Student: Which residue stands out at this site?

Tutor: A loop tryptophan, whose broad ring lies beside a helix bearing valines, a histidine and an arginine. The target is a Streptomyces NUDIX hydrolase, and the binder is a 92-residue minibinder. Every structure and outcome here comes from computation, with no binding measured.

Student: The target sequence is: MTSRQTWVHLLVWRPVEPARPLDVSRAWPRVLQVAGGGAPAPPGVILRPDESIRAAAGRIASALGLRPPTLPRVLAVDQRPAEGDCPEELSLIVDGGWLADDVPVACTCGQHPWSWTPVAELGRLALVHALRALMVGQPPPALWNGTPFRLATDPDPDSEPVPEPAPDPDPDPDPGHRPAP

The starting binder is: DEKKFFSKQKFYLLILLVYIKYMIKKFKKKGDDSSLEFFEKEKDELKKKLDKNMSDDDSKEFLKKMIKKIKKRLSKEYSSEFDNLVDDFGLD

The predicted pose of the binder on its target:
């Protein structure tokens, strides 16, 4: 079975305080999700052959009655292993921007209501990582089912970019298998 | 100072909450009632803290304590995954 799918999801969110949308000290924002028969998820499409991430994000935005993002930013990349009948997915979570409370979202599909999920009720780690990347300004993390996987040279996500990879101070990466130089 | 109107510790609490929910789902599938009881208790404790407006220092101490408890509970099967998750927090 070779039916791996690439998904693009648009993260659309509502801050409690539009004057300071990144300020979560007083309240958590809400995230737009579709309640369509399975677990809730942000609006998304399967990426078509030869389709750019920007074009896919535009298709999602159009379905919501929103302006397409001109420079969509990838906030997280999540590899989701196959489970049951669901094929393996590569999920790209893209910044869809934020909306003030008085800006409506139209659903052109008509099948299921959109819901505004408080961040504390999200069930997908990848969405929380995407929000953190957005608000802290970090590079998009690479995730395995919502959990970061680290390479030996990955920098601390809270630190400034490291211009040189630091040597690993930890034990040998392969202590039982040392090839000769 | 624009970075100071957001709290990274609140995001770490949230990440941990979602991870605990994920583990609860796994232990329900396995029928591991002891682990399920532990993680359900930790979920409830974490939700209470998430609803409070704790200082960054109090959040950091709570995170360190909860991470330590979870590490002691997790089998080797999950330890690397959890270490990768919490190492991003940059706690002492």
């Amino acid at each position: 079975m070779t039916s791996r799918q690439t998904w693009v999801h648009l993260l659309v969110w509502r801050p409690v305080e539009p004057a300071r949308p990144l300020d979560v000290s007083r309240a958590w924002p809400r995230v737009l999700q579709v309640a369509g028969g399975g677990a809730p998820a942000p609006p998304g499409v399967i990426l078509r052959p030869d389709e750019s991430i920007r074009a896919a994000a535009g298709r999602i935005a159009s379905a919501l009655g929103l302006r397409p993002p001109t420079l969509p930013r990838v906030l997280a990349v999540d590899q989701r292993p196959a489970e049951g009948d669901c094929p393996e997915e590569l999920s790209l979570i893209v910044d869809g921007g934020w909306l003030a409370d008085d800006v409506p979202v139209a659903c052109t599909c008509g099948q299921h209501p959109w819901s505004w999920t408080p961040v504390a009720e999200l069930g997908r780690l990848a969405l929380v990582h995407a929000l953190r990347a957005l608000m802290v300004g970090q590079p998009p993390p690479a995730l395995w089912n919502g959990t970061p996987f680290r390479l030996a040279t990955d920098p601390d996500p809270d630190s400034e970019p490291v211009p040189e990879p630091a040597p690993d101070p930890d034990p040998d990466p392969d202590p039982g298998h040392r090839p000769a130089p | 100072d624009e970075k100071k109107f957001f709290s990274k510790q609140k995001f770490y609490l949230l990440i941990l909450l979602v991870y605990i929910k994920y583990m609860i789902k796994k232990f329900k599938k396995k029928g591991d009632d002891s682990s399920l009881e532990f993680f359900e208790k930790e979920k409830d404790e974490l939700k209470k803290k998430l609803d409070k407006n704790m200082s960054d220092d109090d959040s950091k101490e709570f995170l360190k304590k909860m991470i330590k408890k979870i590490k002691k509970r997790l089998s080797k099967e999950y330890s690397s995954e959890f270490d990768n998750l919490v190492d991003d927090f940059g706690l002492d």

Each variant is compared with the baseline, the best design so far. What happens with F11->I and K29->R together?

Tutor: They bring a predicted loss. Binder F11, in helix 1, rests against target W28, L131, R132 and M135; isoleucine keeps only W28 and R132. Binder K29, in the same helix, has a salt bridge to target E83, while arginine finds no lasting partner. The pose moves, and binder Y12 loses its hydrogen bond to target R132. Either mutation could be responsible.

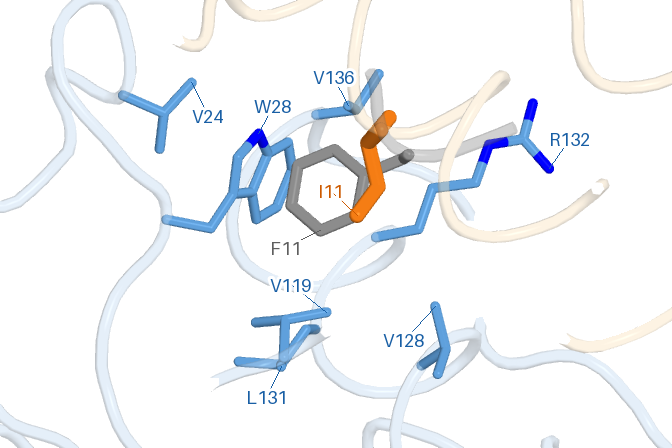
F11->I, with the old side chain in gray, the new in orange, and target residues including W28, L131 and R132 in blue. Each close-up shows one of several predicted models, with close polar atoms joined by dashes; the discussion ignores those that don't recur across predictions.

Student: And F11->V with D87->S?

Tutor: The predicted loss is large, with no reliable placement of the binder. Valine may be too short to span the phenylalanine's patch. Binder D87, in helix 4, has no consistent target contact beforehand, but this pair cannot separate the two effects.

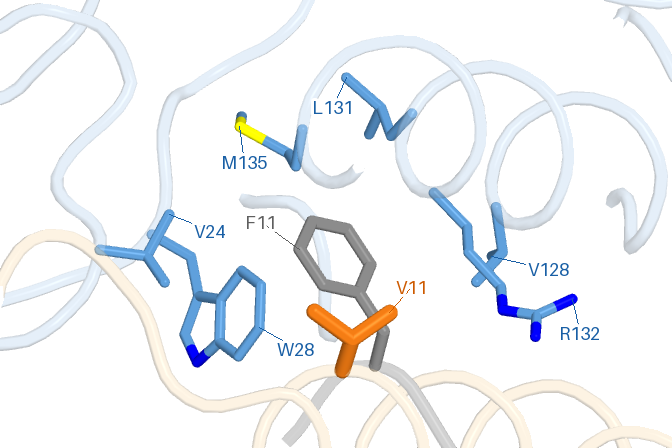
F11->V near target W28, L131, R132 and M135.

Student: What about K47->Y?

Tutor: The prediction is essentially unchanged. In binder helix 2, a salt bridge to target E121 gives way to a hydrogen bond with the backbone of target A120, and binder L14 slips off target V128. The exchange seems about even, and the starting design remains the baseline.

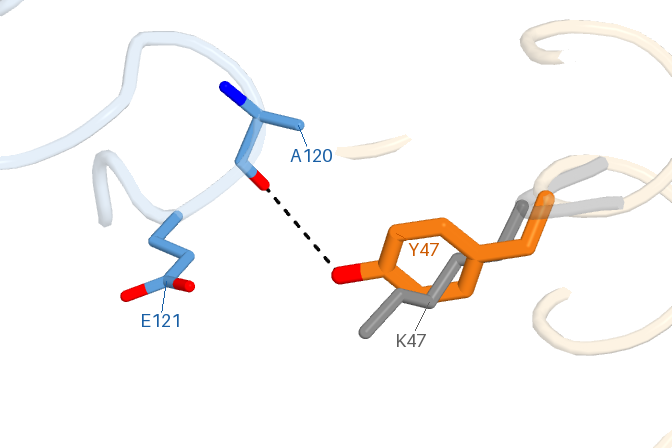
K47->Y beside target A120 and E121.

Student: How does K8->E fare?

Tutor: It gives a predicted gain and becomes the baseline. Lysine at this helix 1 position has no stable partner, whereas glutamate forms a salt bridge with target R132. Reversing the charge plausibly turns an unfavorable neighbor for the arginine into a complementary one.

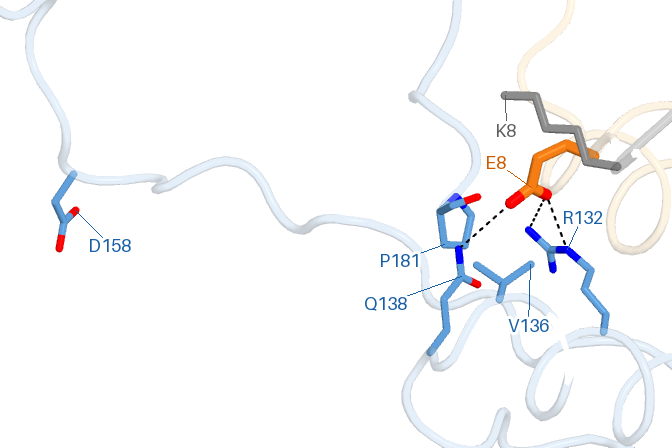
K8->E with target R132, V136 and Q138 nearby.

Student: What comes of F5->A with L14->F?

Tutor: A predicted gain, so both are carried forward. Binder F5, in a loop, lies against target R20 and D23; alanine merely brushes target residues 23 to 25. In helix 1, L14 contacts target W28, V119 and V128, while phenylalanine contacts W28, V119 and A120.

The binder repositions: its F6 gains target W28 and R132, its F11 trades target L131 for V128, and its K10 lets go of target S25 and W28. A ring may suit the tryptophan's flat surface, but this variant cannot credit either mutation alone.

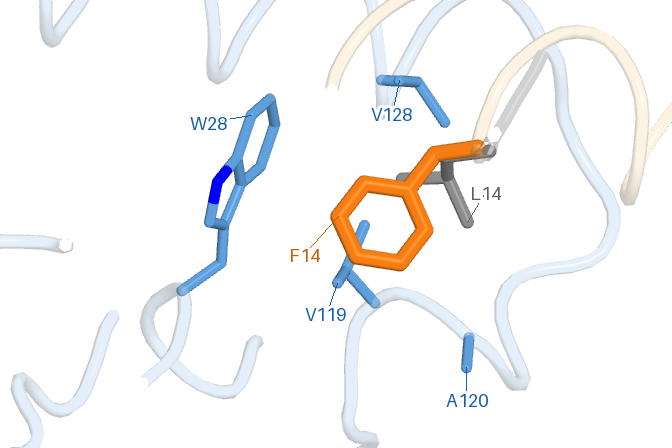
L14->F near target W28, V119, A120 and V128, with the old binder superimposed on the new pose.

Student: What does N84->H do?

Tutor: It causes a large predicted loss. Binder N84, in helix 4, only grazes target T147, yet histidine leaves no dependable pose. So light a contact does not explain the result.

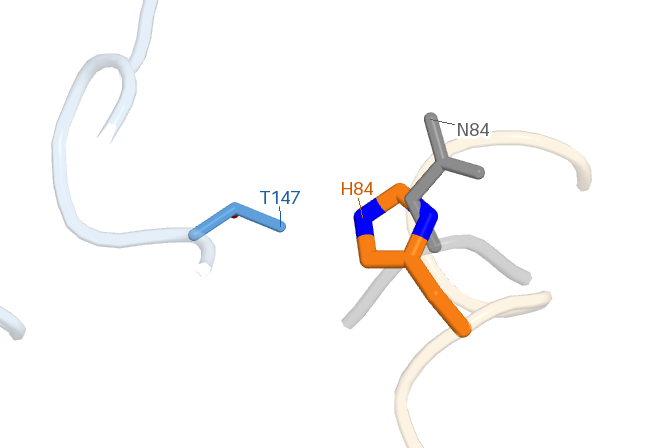
N84->H near target T147, with the variant superimposed on the earlier pose.

Student: And F11->E?

Tutor: Here the predicted loss is large, and the binding pose becomes uncertain. Binder F11 now sits among target W28, V128, H129 and R132. Although glutamate could pair with arginine, here it would probably bury a charge and give up the ring's packing.

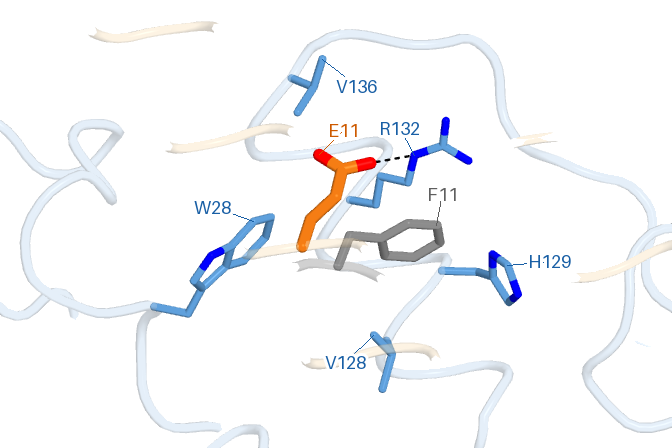
F11->E among target W28, V128, H129 and R132.

Student: How about E8->M?

Tutor: That is a large predicted loss, without a trustworthy pose. Methionine cannot make the glutamate's salt bridge to target R132, which suggests the negative charge matters. Earlier designs dock with lysine here, though, so the bridge is not always required.

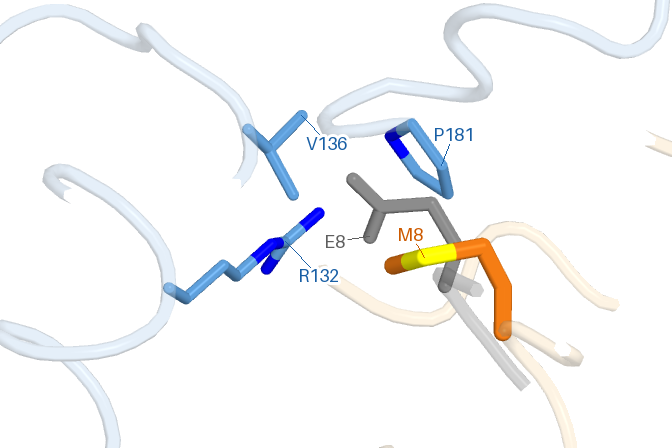
E8->M near target R132 and V136.

Student: What happens with F14->H?

Tutor: A large loss is predicted, and no convincing complex emerges. Binder F14 lies against target W28, V119 and A120. Histidine is aromatic too, but smaller and more polar, probably a poor match for this greasy patch.

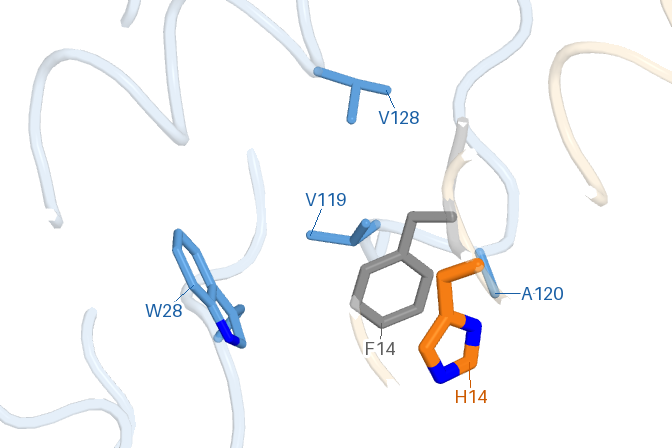
F14->H near target W28, V119 and A120.

Student: And F6->I?

Tutor: It produces a large predicted loss. From its loop, binder F6 reaches target V24, W28, R132, M135 and V136. With isoleucine the pose changes and this position holds no persistent contact. A short, branched side chain apparently cannot cover the same surface.

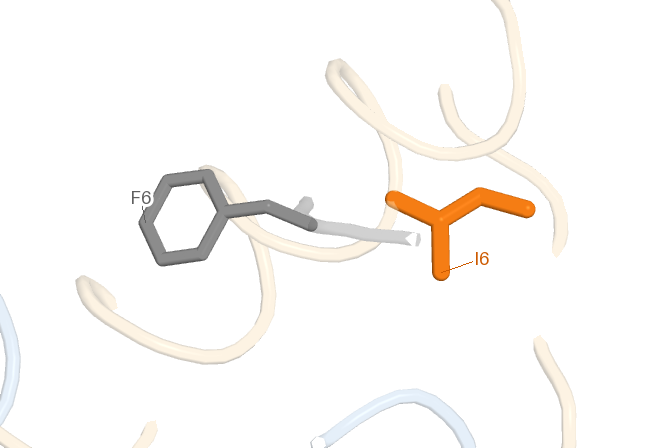
F6->I, with the old binder superimposed on the new pose and no target residue close enough to draw.

Student: What about F11->M?

Tutor: The result is a large predicted loss. Methionine keeps target W28, V128 and R132 and swaps H129 for L131. In the altered pose, binder Y12 hydrogen-bonds to target R132, but binder F6 leaves that arginine and binder K21 loses its hydrogen bond to the target L122 backbone. A flexible chain may position its neighbors less well than a rigid ring.

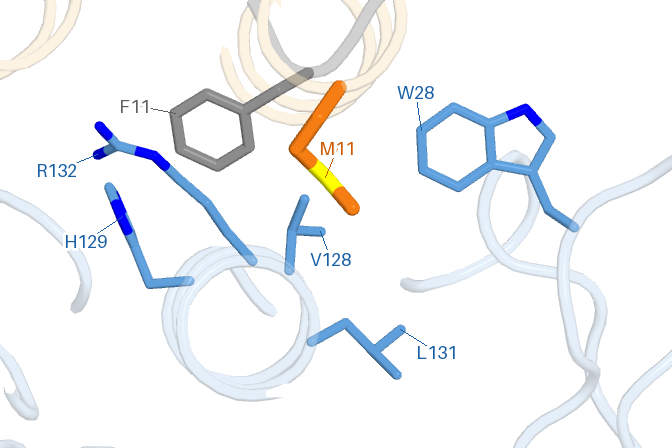
F11->M among target W28, V128, H129, L131 and R132.

Student: How does Y22->F turn out?

Tutor: As a large predicted loss. Binder Y22, in helix 1, has no regular target contact, and phenylalanine just skims target N145. The binder shifts, its Y12 gaining target R132 and its F11 losing target H129. These contacts leave it unclear why removing a hydroxyl costs so much.

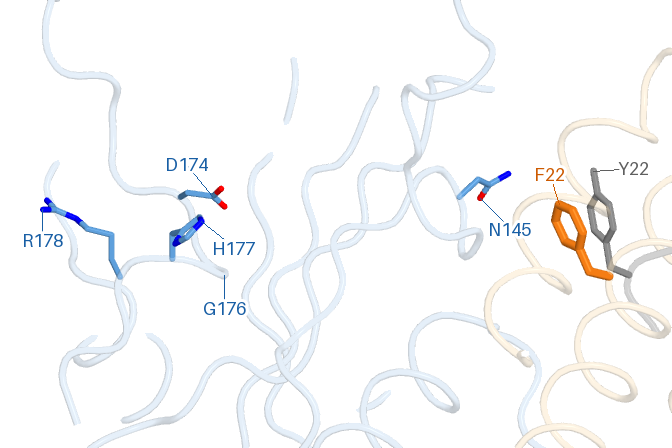
Y22->F near target N145 and H177.

Student: And F11->L?

Tutor: The prediction shows a large loss. Leucine retains target W28, V128 and R132 but misses H129. As the pose moves, binder F6 comes away from target W28, R132 and M135, and new contacts, such as a hydrogen bond from binder Y22 to target N145, do not compensate. Hydrophobicity alone seems insufficient here.

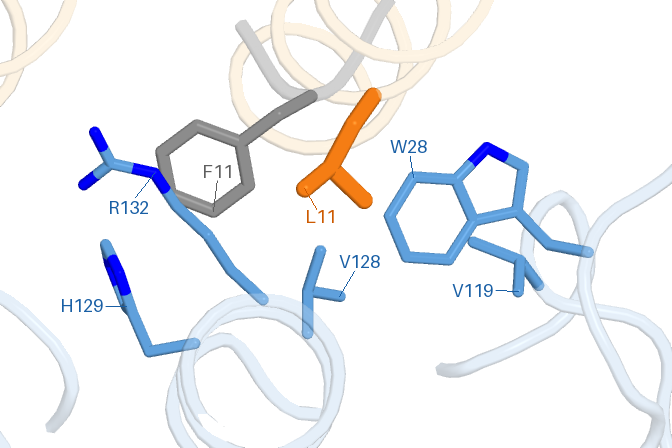
F11->L near target W28, V128, H129 and R132.

Student: What does Y22->N give?

Tutor: A predicted gain, making it the new baseline. The pose adjusts, and asparagine lightly touches target G123, where tyrosine has no steady partner. That hardly explains the gain, though the order of asparagine, tyrosine, then phenylalanine suggests a preference for polarity.

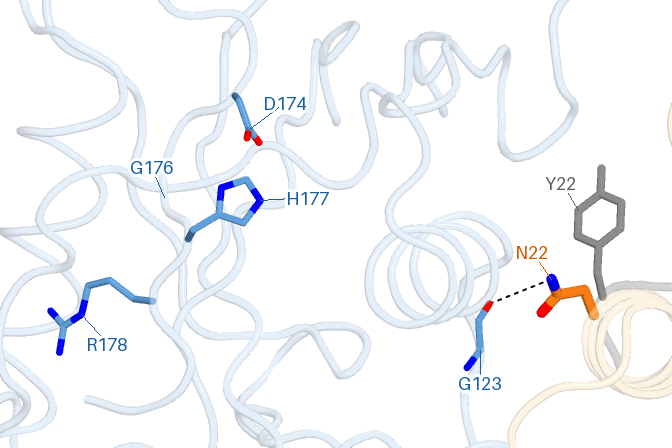
Y22->N near target G123 and H177.

Student: And F14->L?

Tutor: This reversal is a predicted loss. Leucine keeps target W28 and V119 and adds V128, but the binder moves. Its K4 and E8 pick up target V136, and E8 hydrogen-bonds to target Q138, while its F6 loses target W28, R132 and M135. This isolates the benefit of F14 in the present baseline, perhaps through a pose that keeps F6 seated.

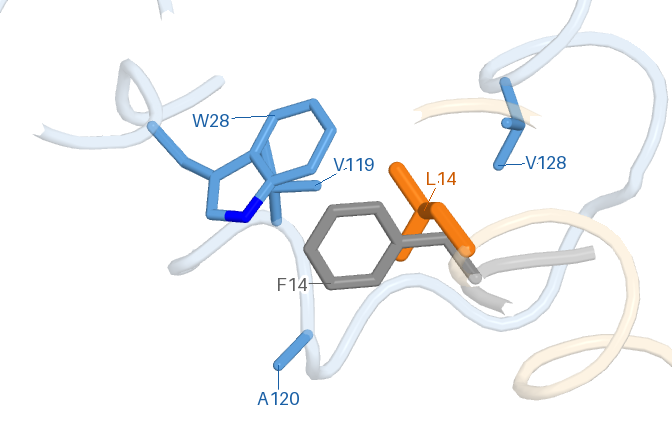
F14->L near target W28, V119, A120 and V128.

Student: Which design is best overall?

Tutor: The one carrying F5->A, K8->E, L14->F and Y22->N, a large predicted gain over the start, with a confidently modelled interface: DEKKAFSEQKFYLFILLVYIKNMIKKFKKKGDDSSLEFFEKEKDELKKKLDKNMSDDDSKEFLKKMIKKIKKRLSKEYSSEFDNLVDDFGLD

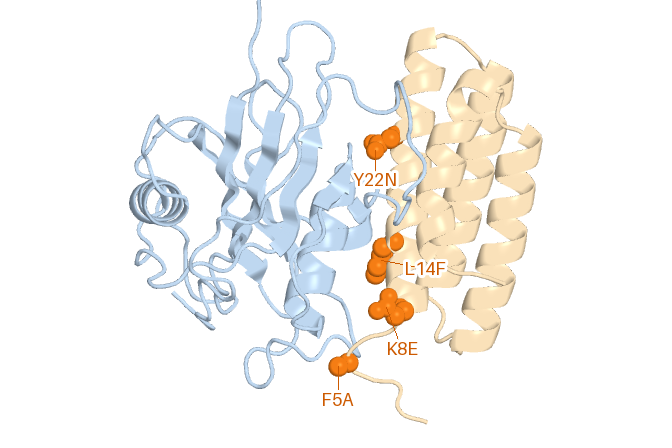
The final complex, with the target in pale blue, the binder in pale orange and the mutated side chains as orange spheres.

Student: So what does this target want from a binder?

Tutor: The predictions favor phenylalanines at binder positions 6, 11 and 14, gathered around target W28. F6 also covers target R132, M135 and V136; F11 covers V128, H129 and R132; and F14 reaches V119. They also favor glutamate at binder position 8, opposite target R132, and a small polar residue at 22.

In the final model, binder I15, V18 and L85 pack against target L125, and binder K21 hydrogen-bonds to the backbone of target residues 120 to 122, though none is varied here. Binder K47 pairs with target E121, but tyrosine does about as well. Binder N84 and D87 engage target R150.

The predictions argue against aliphatic, polar or charged replacements for those phenylalanines, and against methionine at 8, phenylalanine at 22 and histidine at 84.